Mutating a minibinder against an FMN reductase-like protein

The starting design is a 64-residue, four-helix minibinder set against an NADPH-dependent FMN reductase-like domain-containing protein from Alphaproteobacteria. All structures and binding effects described here are computed, not measured.

Target sequence: MADGSRFNVLTICGSLRKGSFNRQLMNTLPALAPPEMKLTEAPPFSGIPIYNFDIQNEQGFPAEVNTLADAIRAADGLIIVSPEYNWSIPGGLKNAIDWMSRMKDQPFAGKPVALQSAAGGLLGGSRMQYHLRQSLTSIDVFLFGRPEVLITFAAQKFDEAGNLKDDTARDLIKQQLADFAKFIVRVRD

Starting binder: MREVIEELFRRVEDDEELYRILREMMQNDNEDSEENEKIMEEMTEEEKEAIEEIERIYYEYVNR

The two are predicted to dock like this:
């Protein structure tokens, strides 16, 4: 018996750009995860066209939407690690959510989800997280509440190799991941 | 959130430079802000210590 108790948790980075601190944050998570949590990066969403019902009606769901939705359905939980753009959710990430929300067996229903963000200023992406929680509530996710991971002043927290060097942030992430693992078990029972 | 932000500004209201720094770094939370990076480089050691204390208060409030 190999590992029947480990959770498969999918990670999604909301940033598409190379060098994003949110990608660096996401890359840190495997080293900080509790032993029962296996992290796998989600398939990409950058090629998904802007949601348009005419496209859906005439052509069905784009292949990238189906691939991402299948990965979410298979996962025991989801961690979304996203920057804040203009006090809100990045457009590409929101677009992927919009597409998947149109599916009859849409993949978010009942899915445990935790949120993280790294931002350049004081608030650590809290306004983005507020907007994202609202959107995800509309599609029946089980949102993990606390602790929140909001990495403030991100340019000071990552080294040139992209490693998170701030001990306070690392401890907070460890705590969130451990509590998220417990949350997954709790909502399953 | 509004309540903690008001408290943070109250703590620096007598220091014009810290007030300006806090306001600018709250306004633009974009992860790739060159303006925020320049502000961090130009801060004195005393200013950096004050911002770190503000950060601790914010984290404590968010996760209380």
């Amino acid at each position: 018996m190999a590992d029947g108790s480990r959770f498969n948790v999918l990670t999604i980075c909301g940033s598409l750009r190379k060098g994003s601190f949110n990608r660096q944050l996401m890359n840190t998570l495997p080293a900080l995860a509790p032993p029962e949590m296996k992290l796998t990066e989600a398939p990409p969403f950058s090629g998904i066209p802007i949601y348009n019902f005419d496209i859906q009606n005439e052509q069905g769901f784009p292949a990238e939407v189906n691939t991402l939705a299948d990965a979410i359905r298979a996962a025991d939980g989801l961690i979304i690690v996203s920057p804040e753009y203009n006090w809100s959710i990045p457009g590409g990430l929101k677009n992927a959510i919009d597409w998947m929300s149109r599916m009859k067996d849409q993949p978010f229903a009942g899915k445990p989800v935790a949120l993280q963000s790294a931002a350049g200023g004081l608030l650590g992406g809290s306004r983005m997280q507020y907007h994202l929680r609202q959107s995800l509530t509309s599609i029946d996710v089980f949102l993990f509440g606390r602790p929140e991971v909001l990495i403030t002043f991100a340019a000071q927290k990552f080294d040139e190799a992209g490693n998170l060097k701030d001990d306070t942030a690392r401890d907070l992430i460890k705590q969130q991941l451990a509590d998220f693992a417990k949350f997954i078990v709790r909502v399953r029972d | 959130m509004r309540e903690v932000i008001e408290e943070l500004f109250r703590r620096v209201e007598d220091d014009e430079e810290l007030y300006r720094i806090l306001r600018e770094m709250m306004q633009n939370d974009n992860e790739d802000s060159e303006e925020n990076e320049k502000i961090m480089e130009e801060m004195t050691e005393e200013e950096k210590e004050a911002i770190e204390e503000i950060e601790r208060i914010y984290y404590e409030y968010v996760n209380r």

The binder's loop after helix 2 places D29 against the target's glycine-rich loop, A119 to G125, and E31 beside target R17, S20 and N22. Binder helix 2 rests on target L122 and L123, while helix 4 runs along the target segment from P147 to K157.

1. E31L+N63P is worth a look, because it is predicted to impair binding severely. In the starting design, binder E31 forms a salt bridge with target R17 and hydrogen bonds with S20, F21 and N22, which leucine's side chain cannot do. Proline may also distort the end of helix 4, beside target P147 and E148. The variant has no reliable placement, so both explanations are inferences.

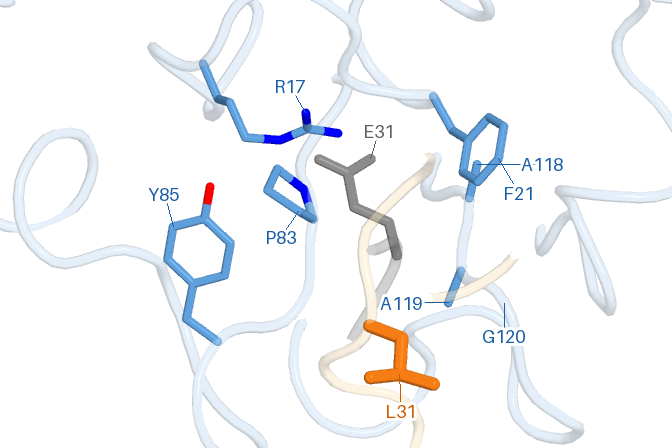
E31L near target R17, F21 and P83, with the old side chain gray, the new one orange and target residues blue. Dashes in these pictures mark polar contacts in a single prediction; the text counts only contacts that most of the models share.

2. In simulations of the complex, R56K is predicted to bind about as favorably as the current lead, still the starting design. Neither arginine nor lysine keeps contact with the target from this helix 4 position, and the positive charge is preserved. The mutation is not kept.

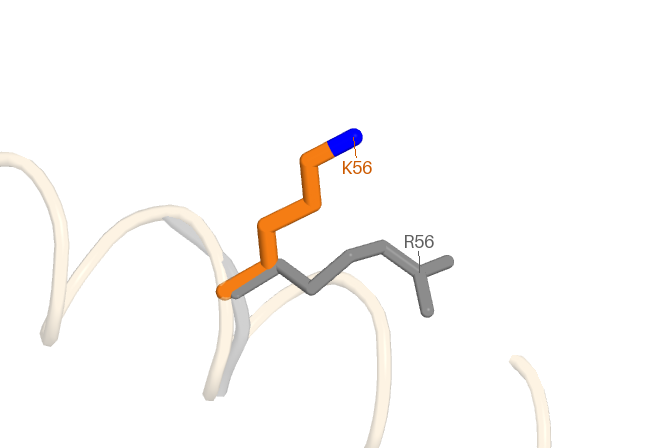
R56K, with no target residue close enough to draw.

3. For D29N+E55N, the predicted verdict is a much poorer binder. Binder D29 hydrogen bonds to the backbone of the target's glycine-rich loop, and E55, on helix 4, pairs with target K157. Both charges disappear, and no convincing complex emerges to show which matters more.

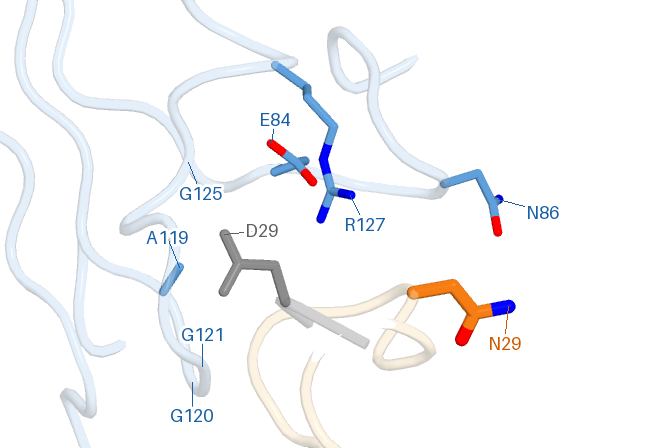
D29N laid onto the earlier design's pose, near target E84, G120, G121 and G125.

4. E24F+R64Q merits attention, because it lowers predicted binding. Binder E24, on helix 2, has no lasting target contact, and terminal R64 reaches target R146 through its backbone, which glutamine also has. The variant's placement is uncertain, and the old contacts do not explain the loss.

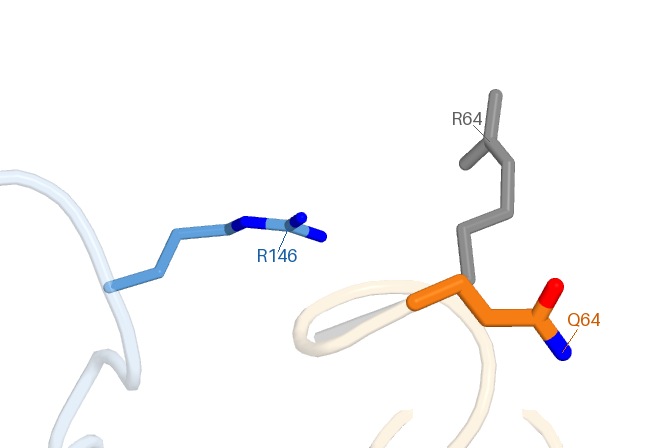
R64Q beside target R146.

5. Modelled with the target, E31D+N63A binds less favorably than the current lead. Binder D31 retains bonds to target R17, S20 and N22 but loses those to the backbone of F21 and N22, plausibly because aspartate is shorter. Binder A63 gives up the hydrogen bond to target E148, and nearby binder Y59 and V62 also shed contacts. Either site could be responsible.

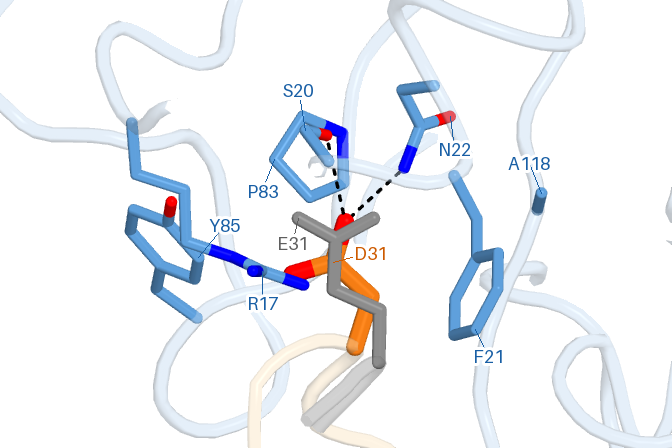
E31D among target R17, S20, F21 and N22.

6. For E37L+I54F, the computed verdict is an equivalent binder. On helix 3, L37 only grazes target A155, where E37 rested. On helix 4, F54 loses isoleucine's faint contact with target L122, against which binder F9 replaces L22. Neither new hydrophobic side chain finds a firm partner, and neither is kept.

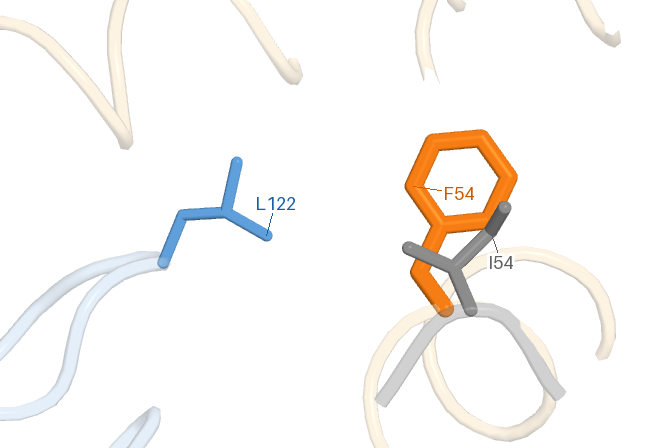
I54F near target L122.

7. E37R+V62A is instructive, because it sharply reduces predicted binding. Arginine reverses the binder's charge beside target A155, while alanine trims a helix 4 side chain that lay against target E148 and L150. Either change might hurt, but there is no dependable structure to check.

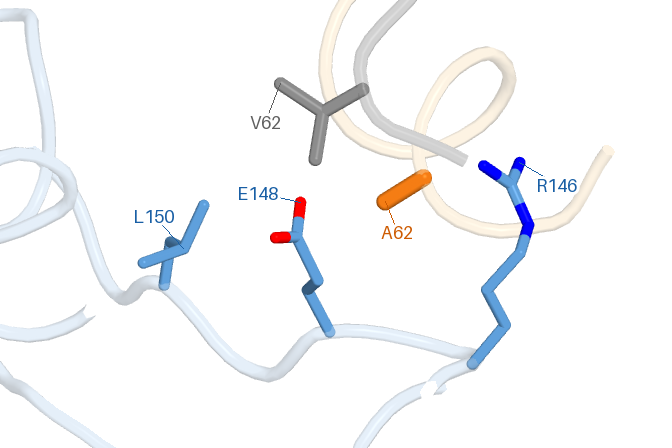
V62A beside target R146, E148 and L150.

8. In simulations, M1F+E55F is computed to bind far less favorably than the current lead and has no well-defined position. Binder M1 only brushes target S126, whereas E55 hydrogen bonds to target T152 and pairs with K157. Losing those polar bonds is a plausible cause, though M1F may contribute.

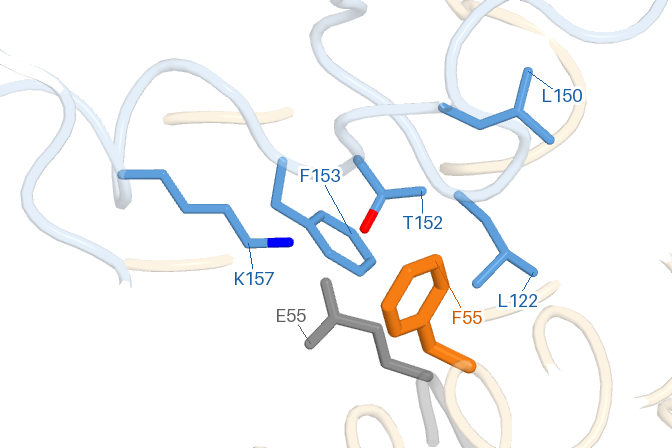
E55F among target L122, T152, F153 and K157.

9. For E31Y+E55D, the predicted verdict is a poorer binder. Tyrosine brings a bulky, neutral ring to the polar site by target R17, and aspartate keeps its charge but has less reach toward target K157. The new contacts cannot be established, so the cause stays open.

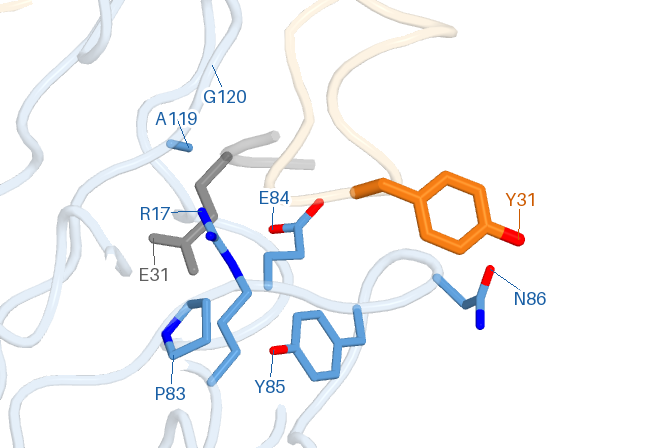
E31Y laid onto the earlier design's pose, near target R17, P83 and Y85.

10. Q27T+Y58W deserves a look, because it leaves predicted binding about unchanged. Binder position 27, on helix 2, bonds to target W87 through its backbone, as threonine still does. On helix 4, W58 gives up tyrosine's hydrogen bond to target S126 and contact with T152, but stays against L123 and adds a bond to the L122 backbone. The trades may cancel, and neither mutation is kept.

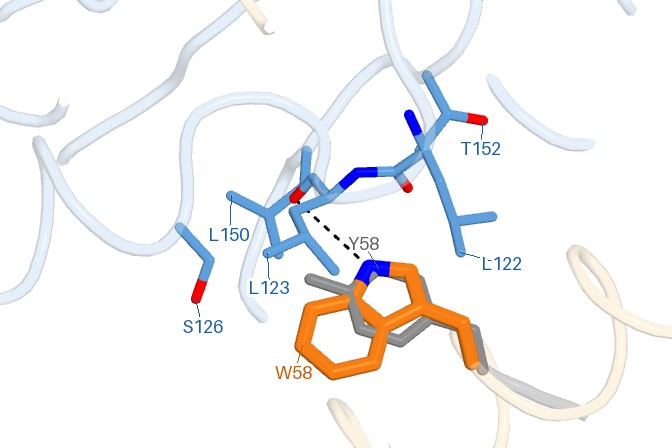
Y58W among target L122, L123, S126 and T152.

11. In the modelled complex, D29V binds far less favorably than the current lead. This single mutation isolates binder D29, whose carboxylate suits the backbone NH groups of the target's glycine-rich loop. Valine's branched, nonpolar side chain cannot accept hydrogen bonds, and no trustworthy arrangement is found. Aspartate's fit apparently outweighs any repulsion from nearby target E84.

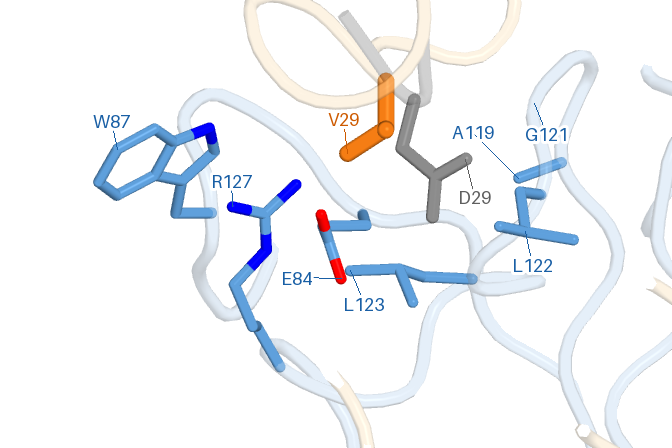
D29V near target E84, A119, G121 and L123.

12. For D29P+R64L, the computed verdict is a greatly impaired binder. Proline removes the same carboxylate and constrains the binder loop, while leucine replaces the arginine beside target R146. The placement is unresolved. D29V makes position 29 the likelier cause, without clearing R64L.

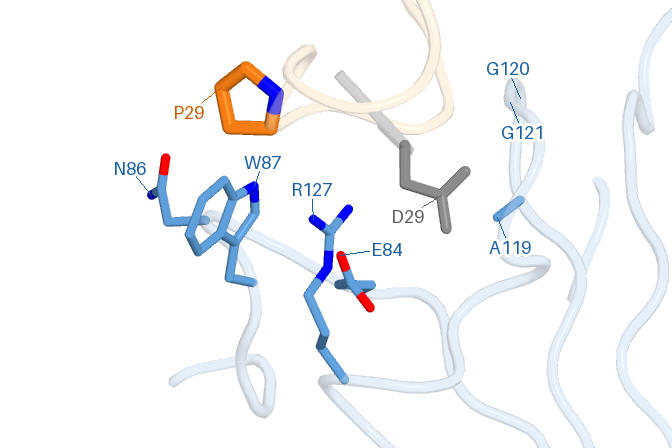
D29P laid onto the earlier design's pose, near target E84, A119, G120 and G121.

13. Y58H is worth examining, because it is predicted to weaken binding greatly. Binder Y58 lies against target L123 and T152 and hydrogen bonds to S126 and the L123 backbone. The variant cannot be placed reliably. Since tryptophan is tolerated, histidine may be too small or too polar to fill this space.

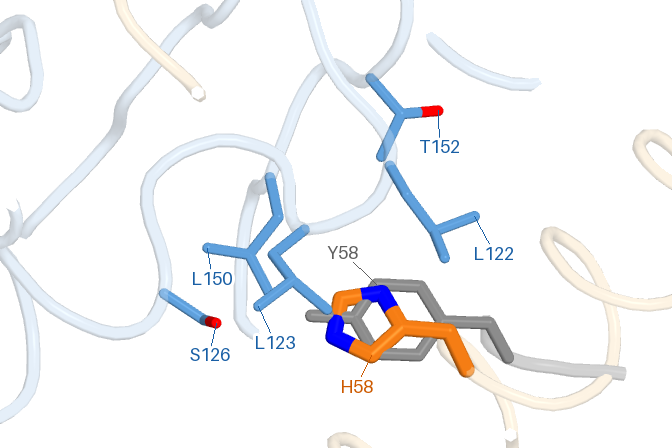
Y58H among target L123, S126, L150 and T152.

14. In simulations, M25L+I54L is predicted to bind more favorably than the current lead. Like methionine, binder L25 touches target F153 and shares a backbone hydrogen bond with L122, while binder L54 has no persistent target contact. Binder E55 now meets target L122 as binder L22 lets go. Leucine's liking for helices may help, but the contacts offer no clear explanation. Both mutations are carried forward.

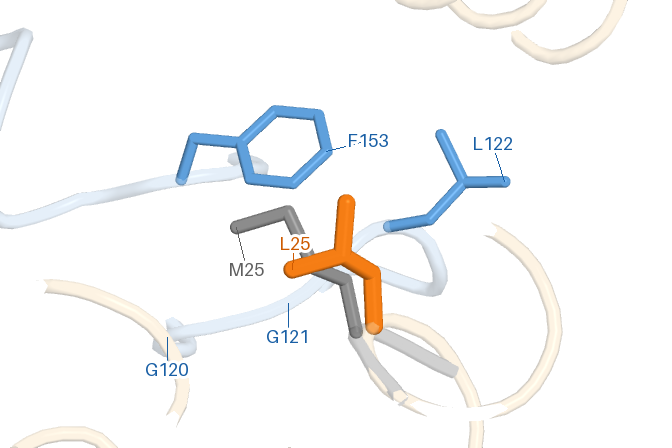
M25L beside target G120, G121, L122 and F153.

15. For N30E, the predicted verdict is an improved binder. This binder loop residue keeps its hydrogen bond to the backbone of target N86 and now also leans on Y85. Glutamate's extra length probably allows that contact, although its charge could matter too. N30E joins the current lead.

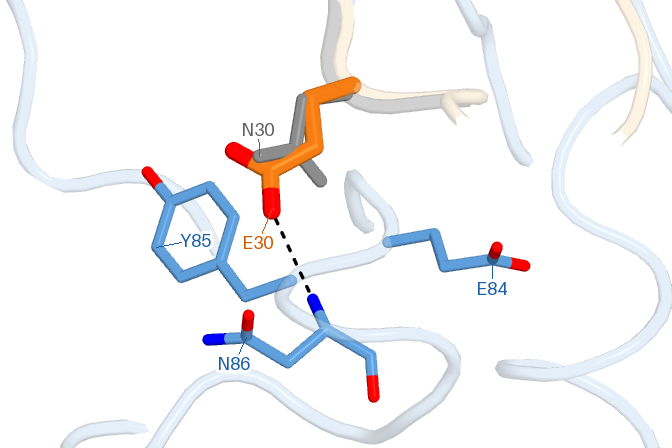
N30E beside target E84, Y85 and N86.

16. M26I+Q27D merits a look, because it strengthens predicted binding. On helix 2, I26 preserves methionine's contacts with target L122, L123 and R127, and D27 preserves the backbone bond to target W87. The only addition is binder R64 approaching the like-charged target R146, so the contacts do not explain the gain. Both mutations are kept.

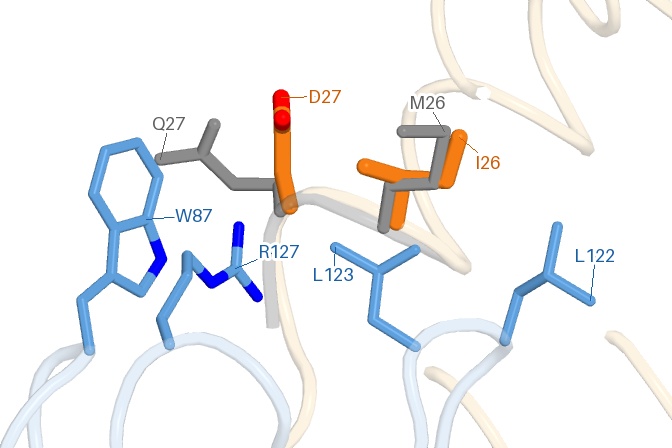
M26I+Q27D near target W87, L122, L123 and R127.

17. Modelled with the target, E30V+E55D binds far less favorably than the current lead. Binder V30 retains the backbone bond to target G120 that E30 makes in the lead, but loses Y85 and N86, and binder E31 slips off target P83. Binder D55 keeps all of glutamate's partners. This points toward position 30, although E55D appears in an earlier setback and is not tested alone.

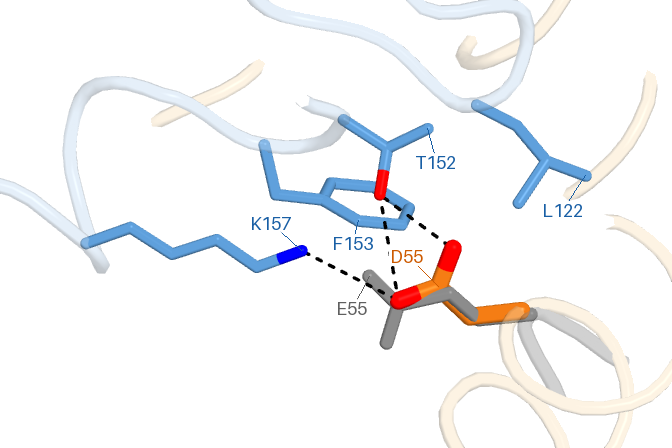
E55D among target L122, T152, F153 and K157.

18. For N63Q+R64Q, the computed verdict is an equivalent binder. The glutamines maintain the binder's contacts with target R146, P147 and E148. The like-charge pairing with R146 disappears and binder D32 regains a salt bridge to target R17, without evident benefit. Neither mutation is kept.

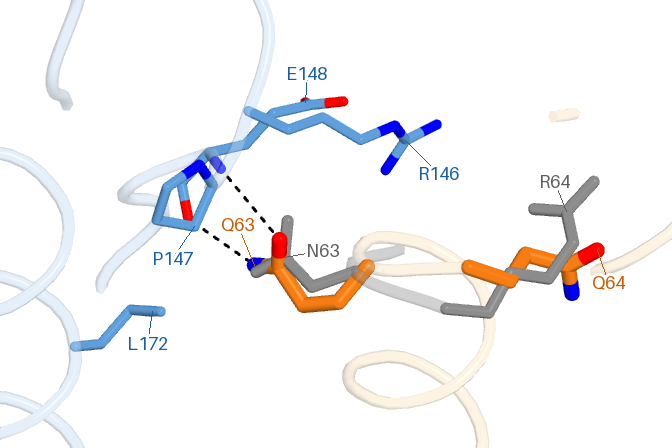
N63Q+R64Q near target R146, P147, E148 and L172.

The best design overall is variant 16, carrying M25L+M26I+Q27D+N30E+I54L. It is predicted to bind far better than the starting design, with a confidently modelled interface.

Final binder: MREVIEELFRRVEDDEELYRILRELIDNDEEDSEENEKIMEEMTEEEKEAIEELERIYYEYVNR

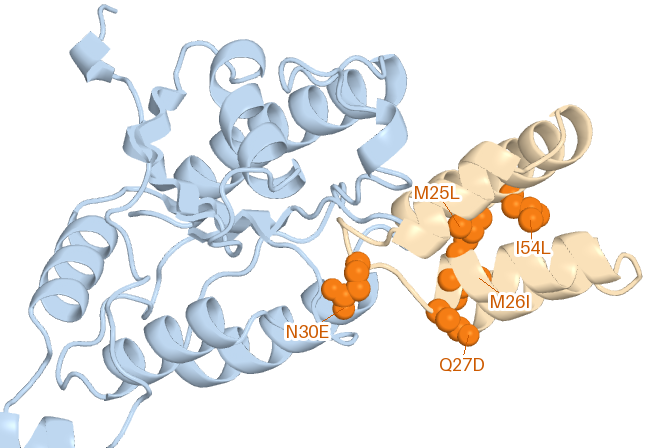
The whole final complex, with the target pale blue, the binder pale orange and side chains that differ from the start as orange spheres.

The predictions favor an acidic binder loop: aspartate at 29 to engage the target's glycine-rich backbone, glutamate at 30 to reach target Y85 and N86, and glutamate at 31 for target R17 and S20 to N22. Single mutations support the first two choices, while the third rests on paired changes.

On helix 2, they favor hydrophobic L25 and I26 against target L122, L123 and F153, although these arrive with binder L54 and D27 and cannot be credited separately. On helix 4, they favor a large aromatic at 58 and, less certainly, glutamate at 55 facing target K157 and valine at 62 against target L150. Binder positions 56, 63 and 64 tolerate some polar substitutions.

The changes to avoid, by these predictions, are replacing the loop's acids with nonpolar residues, shrinking the ring at 58 to histidine and, probably, removing the charge at 29 or 55.